# Fitting a nanobody to a charged helix and loop on a VOC domain protein

A surface that mixes opposite charges with small nonpolar patches poses an awkward problem: a binder must cover the patches while finding partners for the charges it shields from water. The site here, a helix and the loop after it, was such a surface. It belonged to a VOC domain-containing protein from Sphingomonadaceae, possibly represented by just one domain, and the binder was a nanobody (VHH).

Target: MATQADAGLSGVNRFIGRQFDQVAFVVDELEAAKERFGRIYGIQSWNTWRNLADGQSHKVYRGTPGDYQFSCAYGYVGDMQVELCQHDGGRSVYKDWLDTRGPGLHHLAFRLDERPEYEAACAAFEQQGAPLAMGGEIEGAGVWAYYDTVEQLGCYTELYWSSPAVLEIFERMKRGEQVEIAR

Starting nanobody: QVQLVESGGGSVQAGGSLRLSCAASGSTSSIFEIGWFRQAPGKEREGVAALLPEVLATYYANSVKGRFTVSLDNAKNTVYLQMNSLKPEDTALYYCAAKTLDGRGRTDADAYTYWGQGTQVTVSA

This is the structural model for those sequences.
Amino acid sequence: MATQADAGLSGVNRFIGRQFDQVAFVVDELEAAKERFGRIYGIQSWNTWRNLADGQSHKVYRGTPGDYQFSCAYGYVGDMQVELCQHDGGRSVYKDWLDTRGPGLHHLAFRLDERPEYEAACAAFEQQGAPLAMGGEIEGAGVWAYYDTVEQLGCYTELYWSSPAVLEIFERMKRGEQVEIAR
Amino acid sequence: QVQLVESGGGSVQAGGSLRLSCAASGSTSSIFEIGWFRQAPGKEREGVAALLPEVLATYYANSVKGRFTVSLDNAKNTVYLQMNSLKPEDTALYYCAAKTLDGRGRTDADAYTYWGQGTQVTVSA
């Protein structure tokens, strides 16, 4: 049965794309998870980045300054980006999930093409009553936000924007290339 | 308009090393990505390595990974290709190429707008 909150959220669809850009899982340990997802889903190539909070600013966790630390691995099934998220420290929606549900599907994501579109989509989720649960900015690369749709949908909804440079990196990763950060 | 000039080619014995340079001039702020390509006689031009200067990301073809390294000297507007452990099959004309934002998301030679004249690398057995 739809609730008033569910009916309110129906307006957000005007601000997001017509496909998911990412499906993400929270996992206990990245290397074991990469092996497991690789075997089951046929993902042969992973790009892994650790300690991702070190490069982030404007960190927020449920209305307070964020102190989260996490690592991610990225693989692809066709055009779908599969993200594995490992909680490494502080408070995070990944830790919240692990503590209450264990490892599993955590969020679905929509990428917005431009910063103003991203900001408009974020405002729409907030105005319709989905609270910002966690977010941050990777200086020079992008900005991301998890909106709490867990009661309505069973997972978080991520909105993000990526710079042209990060989009190039994603395309290279999708083709199976290993991306290295020089200097 | 971007101009690219390669240098550093030459002849070397297998197992040797060479460093290629790609000096960029002109409207260098329009460069989104610098790529190294090579073409052996009778073969299609192939991508070897690339550098994305904004975030200093690098990419390598599987055949050269671990042996070749791309680097940037911003002060000189120059990209280098350090080639170690060279093999006879690395023999080719090596090109430096630049991609503008319009070529984003494409990795083949057609995505690159500006090209150097090439520098020959010959690796003897």

All structures and binding effects described here were computed, and however plausible, they remain unmeasured predictions. Numbering runs sequentially along each chain rather than following an antibody scheme, so positions up to 125 refer to the nanobody and those from 140 onward to the target.

In the starting model, CDR1 and CDR3 faced the target helix, including P164, E168, R172 and R175. CDR2 touched the helix too and formed backbone hydrogen bonds with the target loop at E180 and A182. Each round made replacements in the reference, the best design up to that point.

## 1. F32P/R106L

F32P/R106L was predicted to be severely damaging, and no reliable pose emerged. In CDR1, F32 had rested against P164, A165 and E168 on the target helix, whereas R106 in CDR3 only grazed E168 and R175. Proline offers less surface and restricts the backbone, which may have disturbed CDR1, though a contribution from R106L could not be excluded.

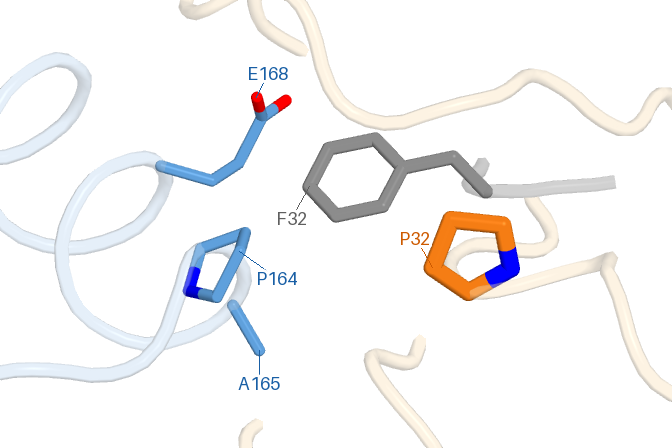
F32P beside target P164, A165 and E168, with the old side chain gray, the new one orange and target residues blue. In every panel, a dashed line is a polar contact in that particular model; only those that persist from model to model count as bonds in the text.

## 2. L56M/A57N

The CDR2 pair L56M/A57N came out far behind in the prediction. L56 had lain against target A182 and hydrogen-bonded to it backbone to backbone, while A57 touched I169. The variant could not be placed with confidence. One possible reason was that asparagine put a larger, polar group against a hydrocarbon side chain.

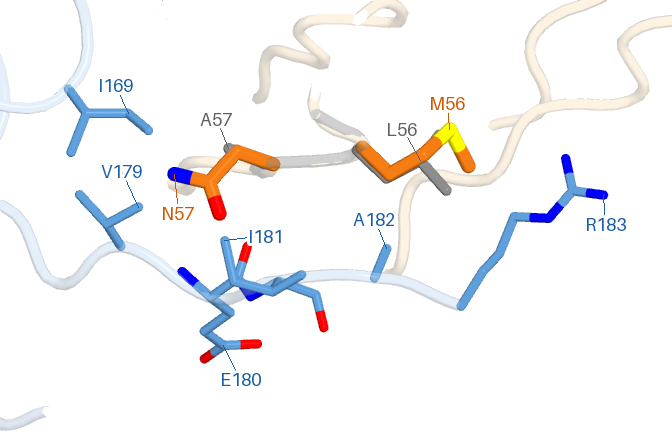
L56M/A57N laid onto the earlier design's pose, with target I169 and V179 through R183.

## 3. L101M/R104A

L101M/R104A, in CDR3, was predicted to be tolerated, with no real gain. Methionine took over leucine's contact with target P164. Alanine gave up the packing of R104 against P164 and L167 and merely brushed E168. The arginine therefore seemed dispensable in this setting, and the reference stayed as it was.

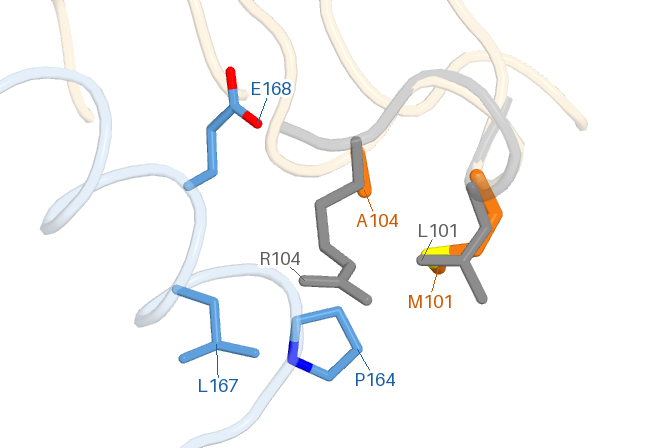
L101M/R104A near target P164, L167 and E168.

## 4. A50L/R104L

A50L/R104L was expected to help and became the new reference. L104 kept the contacts with target P164 and L167 and also reached E168, although the binder's E33 stopped packing against E168. Position 50 in CDR2 barely met R172 with either side chain. Leucine plausibly suited the nonpolar patch because it covered it without bringing a charge, but the gain belonged to the pair.

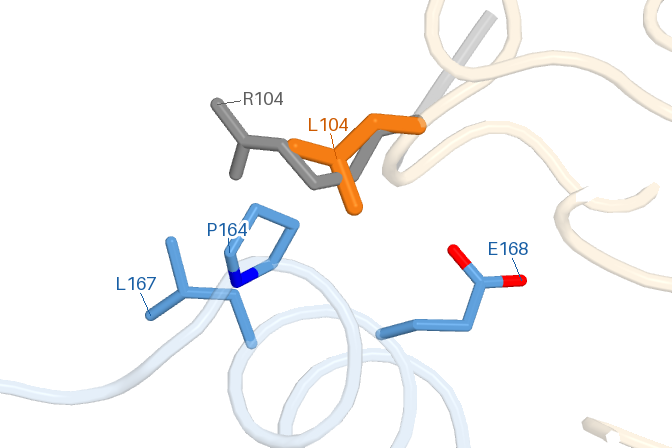
R104L with target P164, L167 and E168.

## 5. E54V/T58K

E54V/T58K was expected to hurt badly. At position 54 in CDR2, valine and glutamate both only skimmed target G140 and A165. K58 preserved the main-chain hydrogen bond with E180 but lacked threonine's additional bond to that backbone, and the binder's V55 gained contact with A141. These modest shifts did not explain so large a setback.

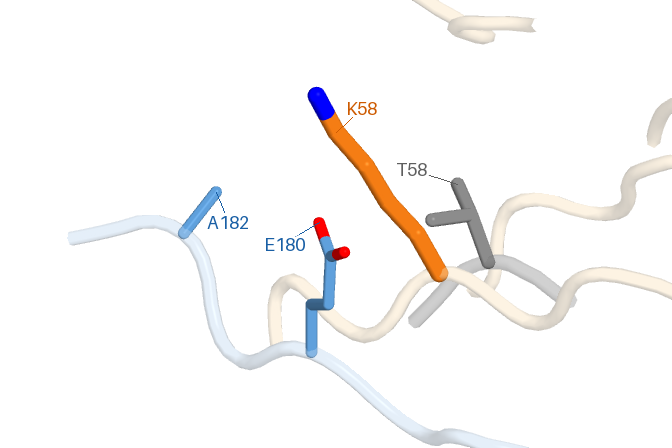
T58K beside target E180 and A182.

## 6. E54Y/K99N

The prediction put E54Y/K99N far behind, without a dependable pose. K99 in CDR3 had formed a salt bridge with target E168, despite lying near the like-charged R172. Shorter and neutral, asparagine could not supply that pairing, a likely cost. Tyrosine also added bulk where E54 had hardly touched G140 and A165.

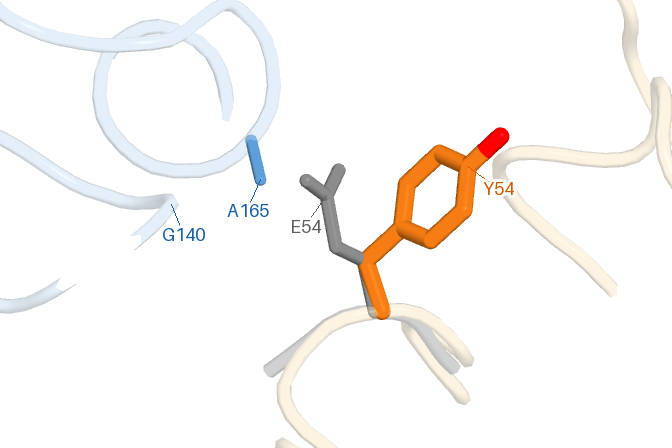
E54Y laid onto the earlier design's pose, near target G140 and A165.

## 7. K99Y/G105E

K99Y/G105E was predicted to be heavily damaging, and its position on the target was uncertain. The lysine that paired with target E168 was again removed. G105 in CDR3 had hydrogen-bonded through its backbone to E168 and R175, so a glutamate there risked both crowding and repulsion from E168. Either replacement could have been responsible.

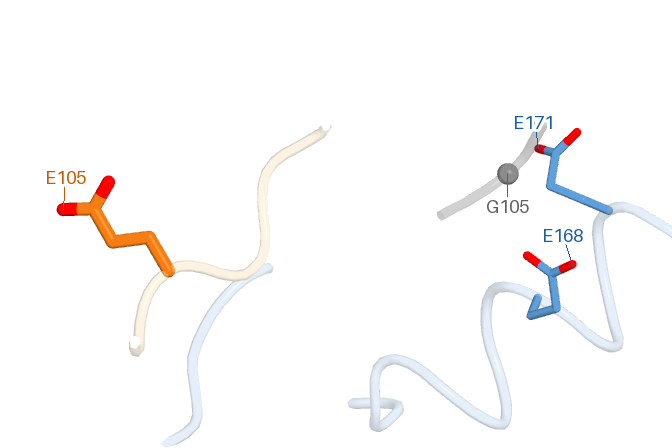
G105E laid onto the earlier design's pose, with target E168 and E171.

## 8. F32L/L52I

F32L/L52I came out ahead in the prediction and was carried forward. L32 touched target P164, A165 and E168 just as phenylalanine had, so these contacts needed no aromatic ring. In CDR2, L52 had met E168 and I169, whereas I52 met A165 and E168. The binder's E54 settled against A165, and L104 lost its packing on E168. The pair may have improved the fit around the small A165 side chain.

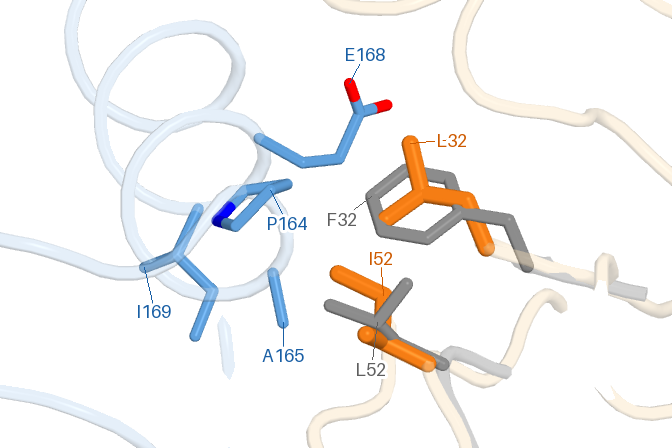
F32L/L52I against target P164, A165, E168 and I169.

## 9. L50Y/E54W

L50Y/E54W was expected to hurt considerably. Y50 packed against target R172, which leucine had scarcely reached, and W54 retained glutamate's contact with A165. The contacts alone did not account for the outcome. However, this was the third large setback involving the loss of E54, suggesting that its charge or polarity mattered, although another replacement accompanied it each time.

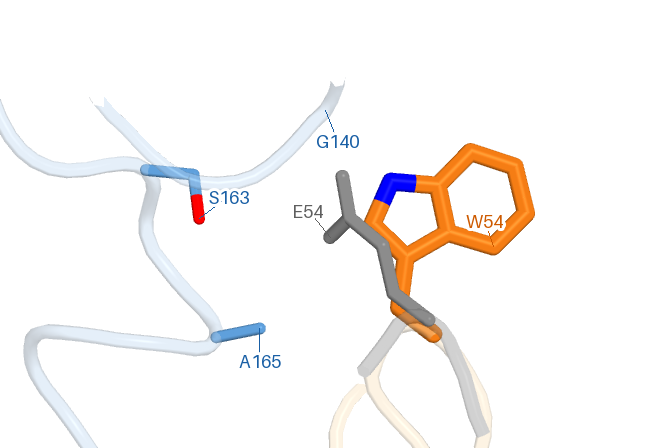
E54W near target G140, S163 and A165.

## 10. E33I/Y112K

With E33I/Y112K, the design fell far behind in the prediction and had no trustworthy pose. Both original residues had engaged target R172, E33 from CDR1 through a salt bridge and Y112 from CDR3 through a hydrogen bond. Isoleucine removed the complementary charge and lysine introduced a like one. That probably outweighed any relief from taking the acid away from target E168.

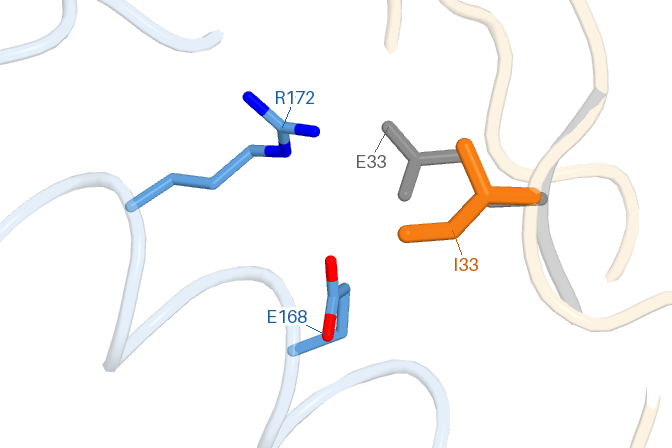
E33I laid onto the earlier design's pose, with target E168 and R172.

## 11. L50A/T58A

L50A/T58A was predicted to be advantageous and became the reference. Position 50 returned to its original alanine, still barely touching target R172, and A58 kept the backbone hydrogen bond with E180. New packing appeared elsewhere: the binder's E33 met E168, Y59 met I169, and framework residue Y60 met E180. Smaller side chains may have let the surfaces settle together more closely.

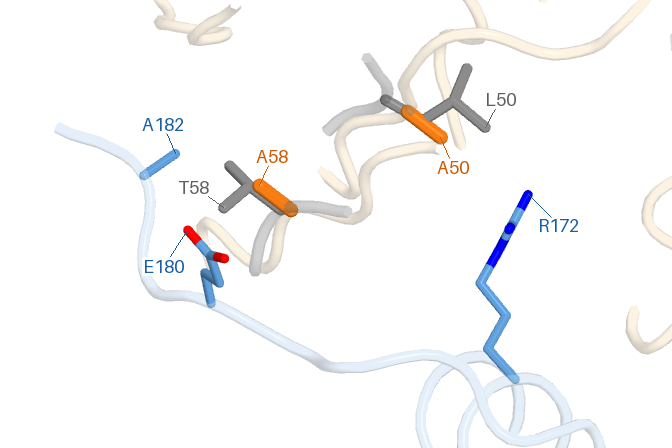
L50A/T58A with target R172, E180 and A182.

## 12. L51H/L104H

L51H/L104H was predicted to do serious damage. L51 in CDR2 had only brushed target A182, and histidine made no lasting contact. H104 left P164 and L167 and just grazed E168. The binder's Y59 traded I169 and V179 for E177, while V55 picked up I169. Since A104 had given up the same patch harmlessly in round 3, the rearrangement of CDR2 may have mattered more.

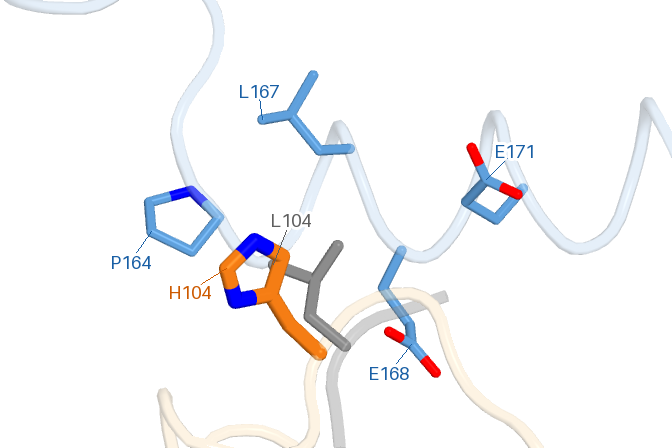
L104H near target P164, L167, E168 and E171.

## 13. L56W/T107E

The prediction rated L56W/T107E as tolerated, roughly level with the reference, and it was not kept. W56 maintained the backbone bond and packing with target A182 and extended to R183. In CDR3, E107 formed a salt bridge with R175 but gave up threonine's packing against R172. The binder's V55 and Y59 also gained contacts with I169 and Q178, respectively. These additions brought no net predicted benefit, perhaps because exposed contacts compete with water.

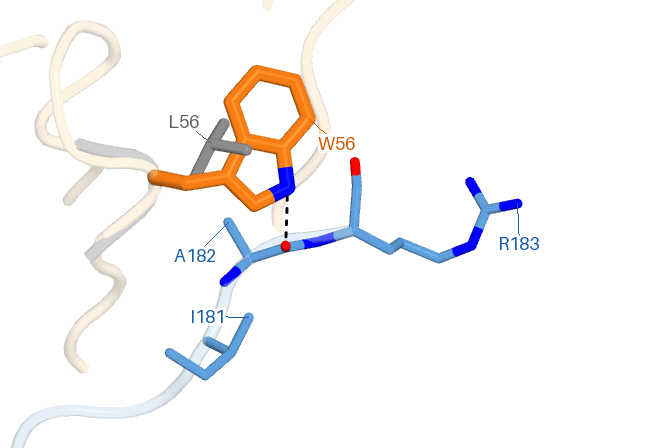
L56W alongside target I181, A182 and R183.

## 14. E33D/Y59S

E33D/Y59S came out a long way behind in the prediction. D33 kept the salt bridge with target R172 but no longer packed on E168. In CDR2, serine replaced tyrosine's packing against I169, R172 and V179 with hydrogen bonds to R172 and E177. The binder's G105 lost its bond to E168, while I52, L104 and T107 gained contacts. Small polar groups were probably a poor substitute for the surface covered by the ring.

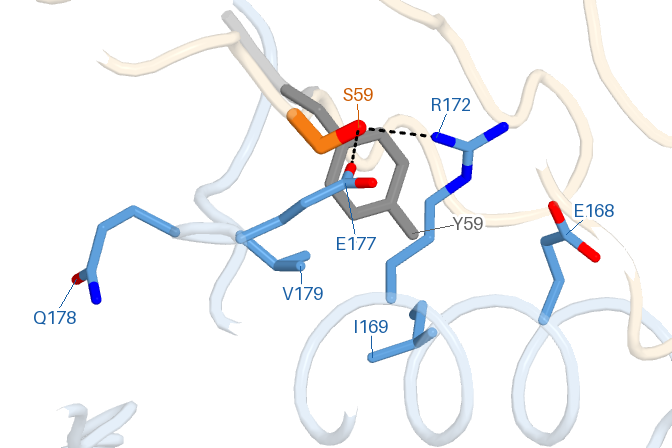
Y59S among target E168, I169, R172, E177, Q178 and V179.

## 15. E33Q/T107G

E33Q/T107G was expected to hurt greatly. Q33 hydrogen-bonded to target E168 and R172, ending the repulsion with the former but also the salt bridge with the latter. G107 lost threonine's packing on R172 and R175, barely reaching R175. The binder's L104 regained E168, and K99 no longer lay close to R172. Easing like-charge encounters apparently did not make up for weaker engagement of the arginines.

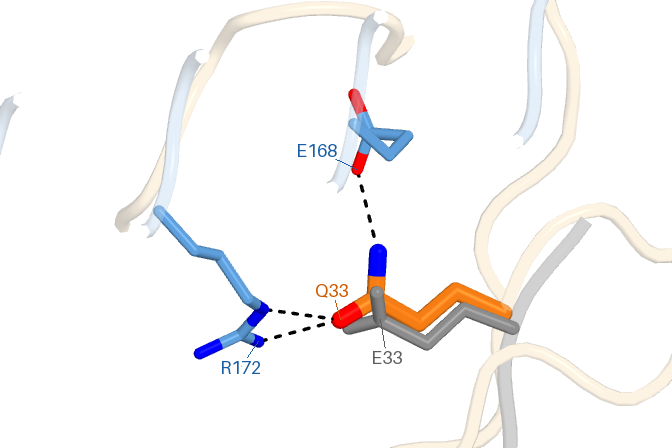
E33Q with target E168 and R172.

## 16. L56P/Y112K

L56P/Y112K was predicted to be very damaging and yielded no convincing pose. Proline lacks an amide hydrogen and limits backbone shape, so it may have disrupted the main-chain pairing of position 56 with target A182. Lysine again displaced Y112, a hydrogen-bond partner of R172, with a positive charge. The two effects could not be separated.

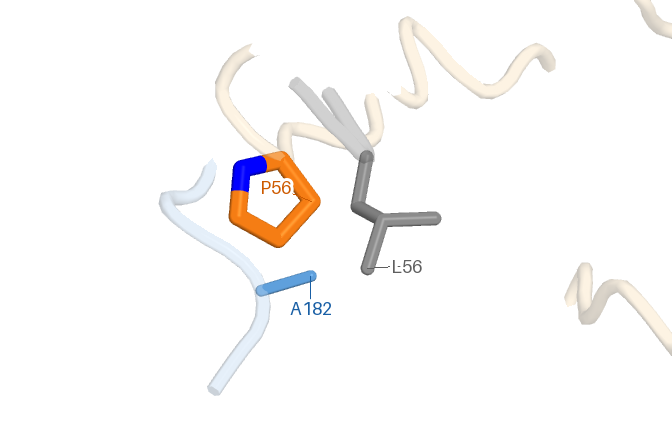
L56P beside target A182.

## 17. L56F/L104V

The prediction left L56F/L104V far behind the reference. F56 kept the backbone bond with target A182 but lost the packing there. The shorter V104 only skimmed P164, L167 and E168, and the binder's L32 lost contact with E168. Looser packing in several places was a possible cause. Size alone was not an explanation, since both the larger W56 and the smaller A104 had appeared in tolerated variants.

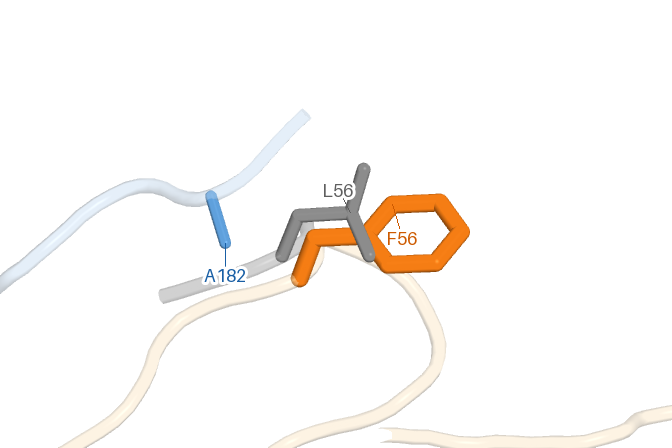
L56F beside target A182.

## 18. P53R/A58T

P53R/A58T was expected to hurt, though less than the other setbacks. Position 53 in CDR2 made no steady target contact with either residue, and T58 retained the backbone bond with target E180. The binder's Y59 lost I169 and V179, and Y60 lost E180, while I52 and V55 gained I169. This partly undid the packing acquired in round 11, consistent with a preference for alanine at 58, though losing the proline may also have reshaped the loop.

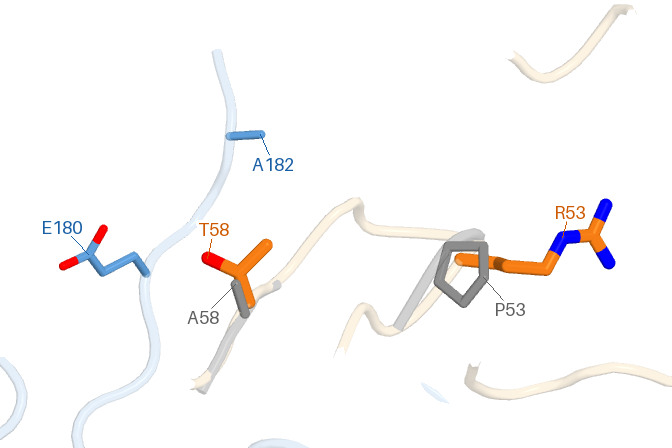
P53R/A58T with target E180 and A182.

## What the predictions favored at this site

The best design was the reference from round 11, carrying F32L/L52I/T58A/R104L relative to the start. It came out far ahead of the starting nanobody in the prediction, and its interface was modelled with confidence.

Final nanobody: QVQLVESGGGSVQAGGSLRLSCAASGSTSSILEIGWFRQAPGKEREGVAALIPEVLAAYYANSVKGRFTVSLDNAKNTVYLQMNSLKPEDTALYYCAAKTLDGLGRTDADAYTYWGQGTQVTVSA

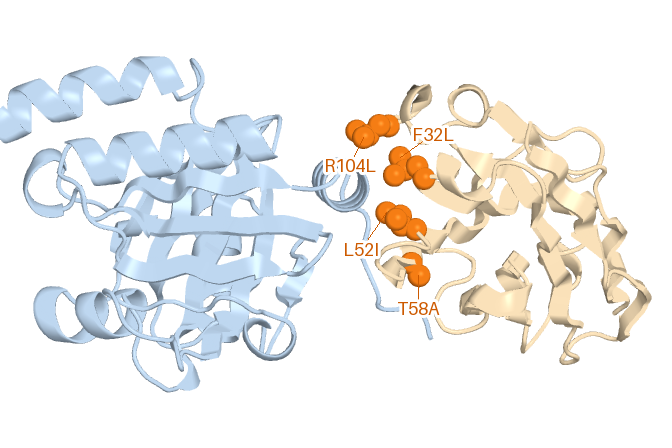
The final complex, with the target pale blue, the binder pale orange and side chains differing from the start as orange spheres.

Because replacements came in pairs, the preferences at single positions remained inferences. On the target's nonpolar patch at P164, A165 and L167, the predictions favored medium-sized aliphatic side chains: binder L32, I52, V55, L101 and L104. Methionine at 101 was tolerated, and glutamate was retained at 54, on the edge of the patch.

The charged part of the helix favored complementary partners. Binder K99 paired with target E168, while E33 and Y112 engaged R172. G105 offered its backbone to E168 and R175, and T107 lay against the arginines, where glutamate was also tolerated.

Along the target loop, the predictions favored backbone pairing from binder positions 56 and 58 to A182 and E180. Leucine or tryptophan suited 56, and alanine suited 57 and 58. Y59 supplied a broad ring across I169, R172 and V179, with Y60 against E180.

The changes to avoid, as far as the predictions showed, were proline at 32 or 56, lysine at 58 or 112, histidine or valine at 104, and loss of E33, E54, Y59 or K99. Modest nonpolar adjustments around an intact set of salt bridges and backbone bonds fared best.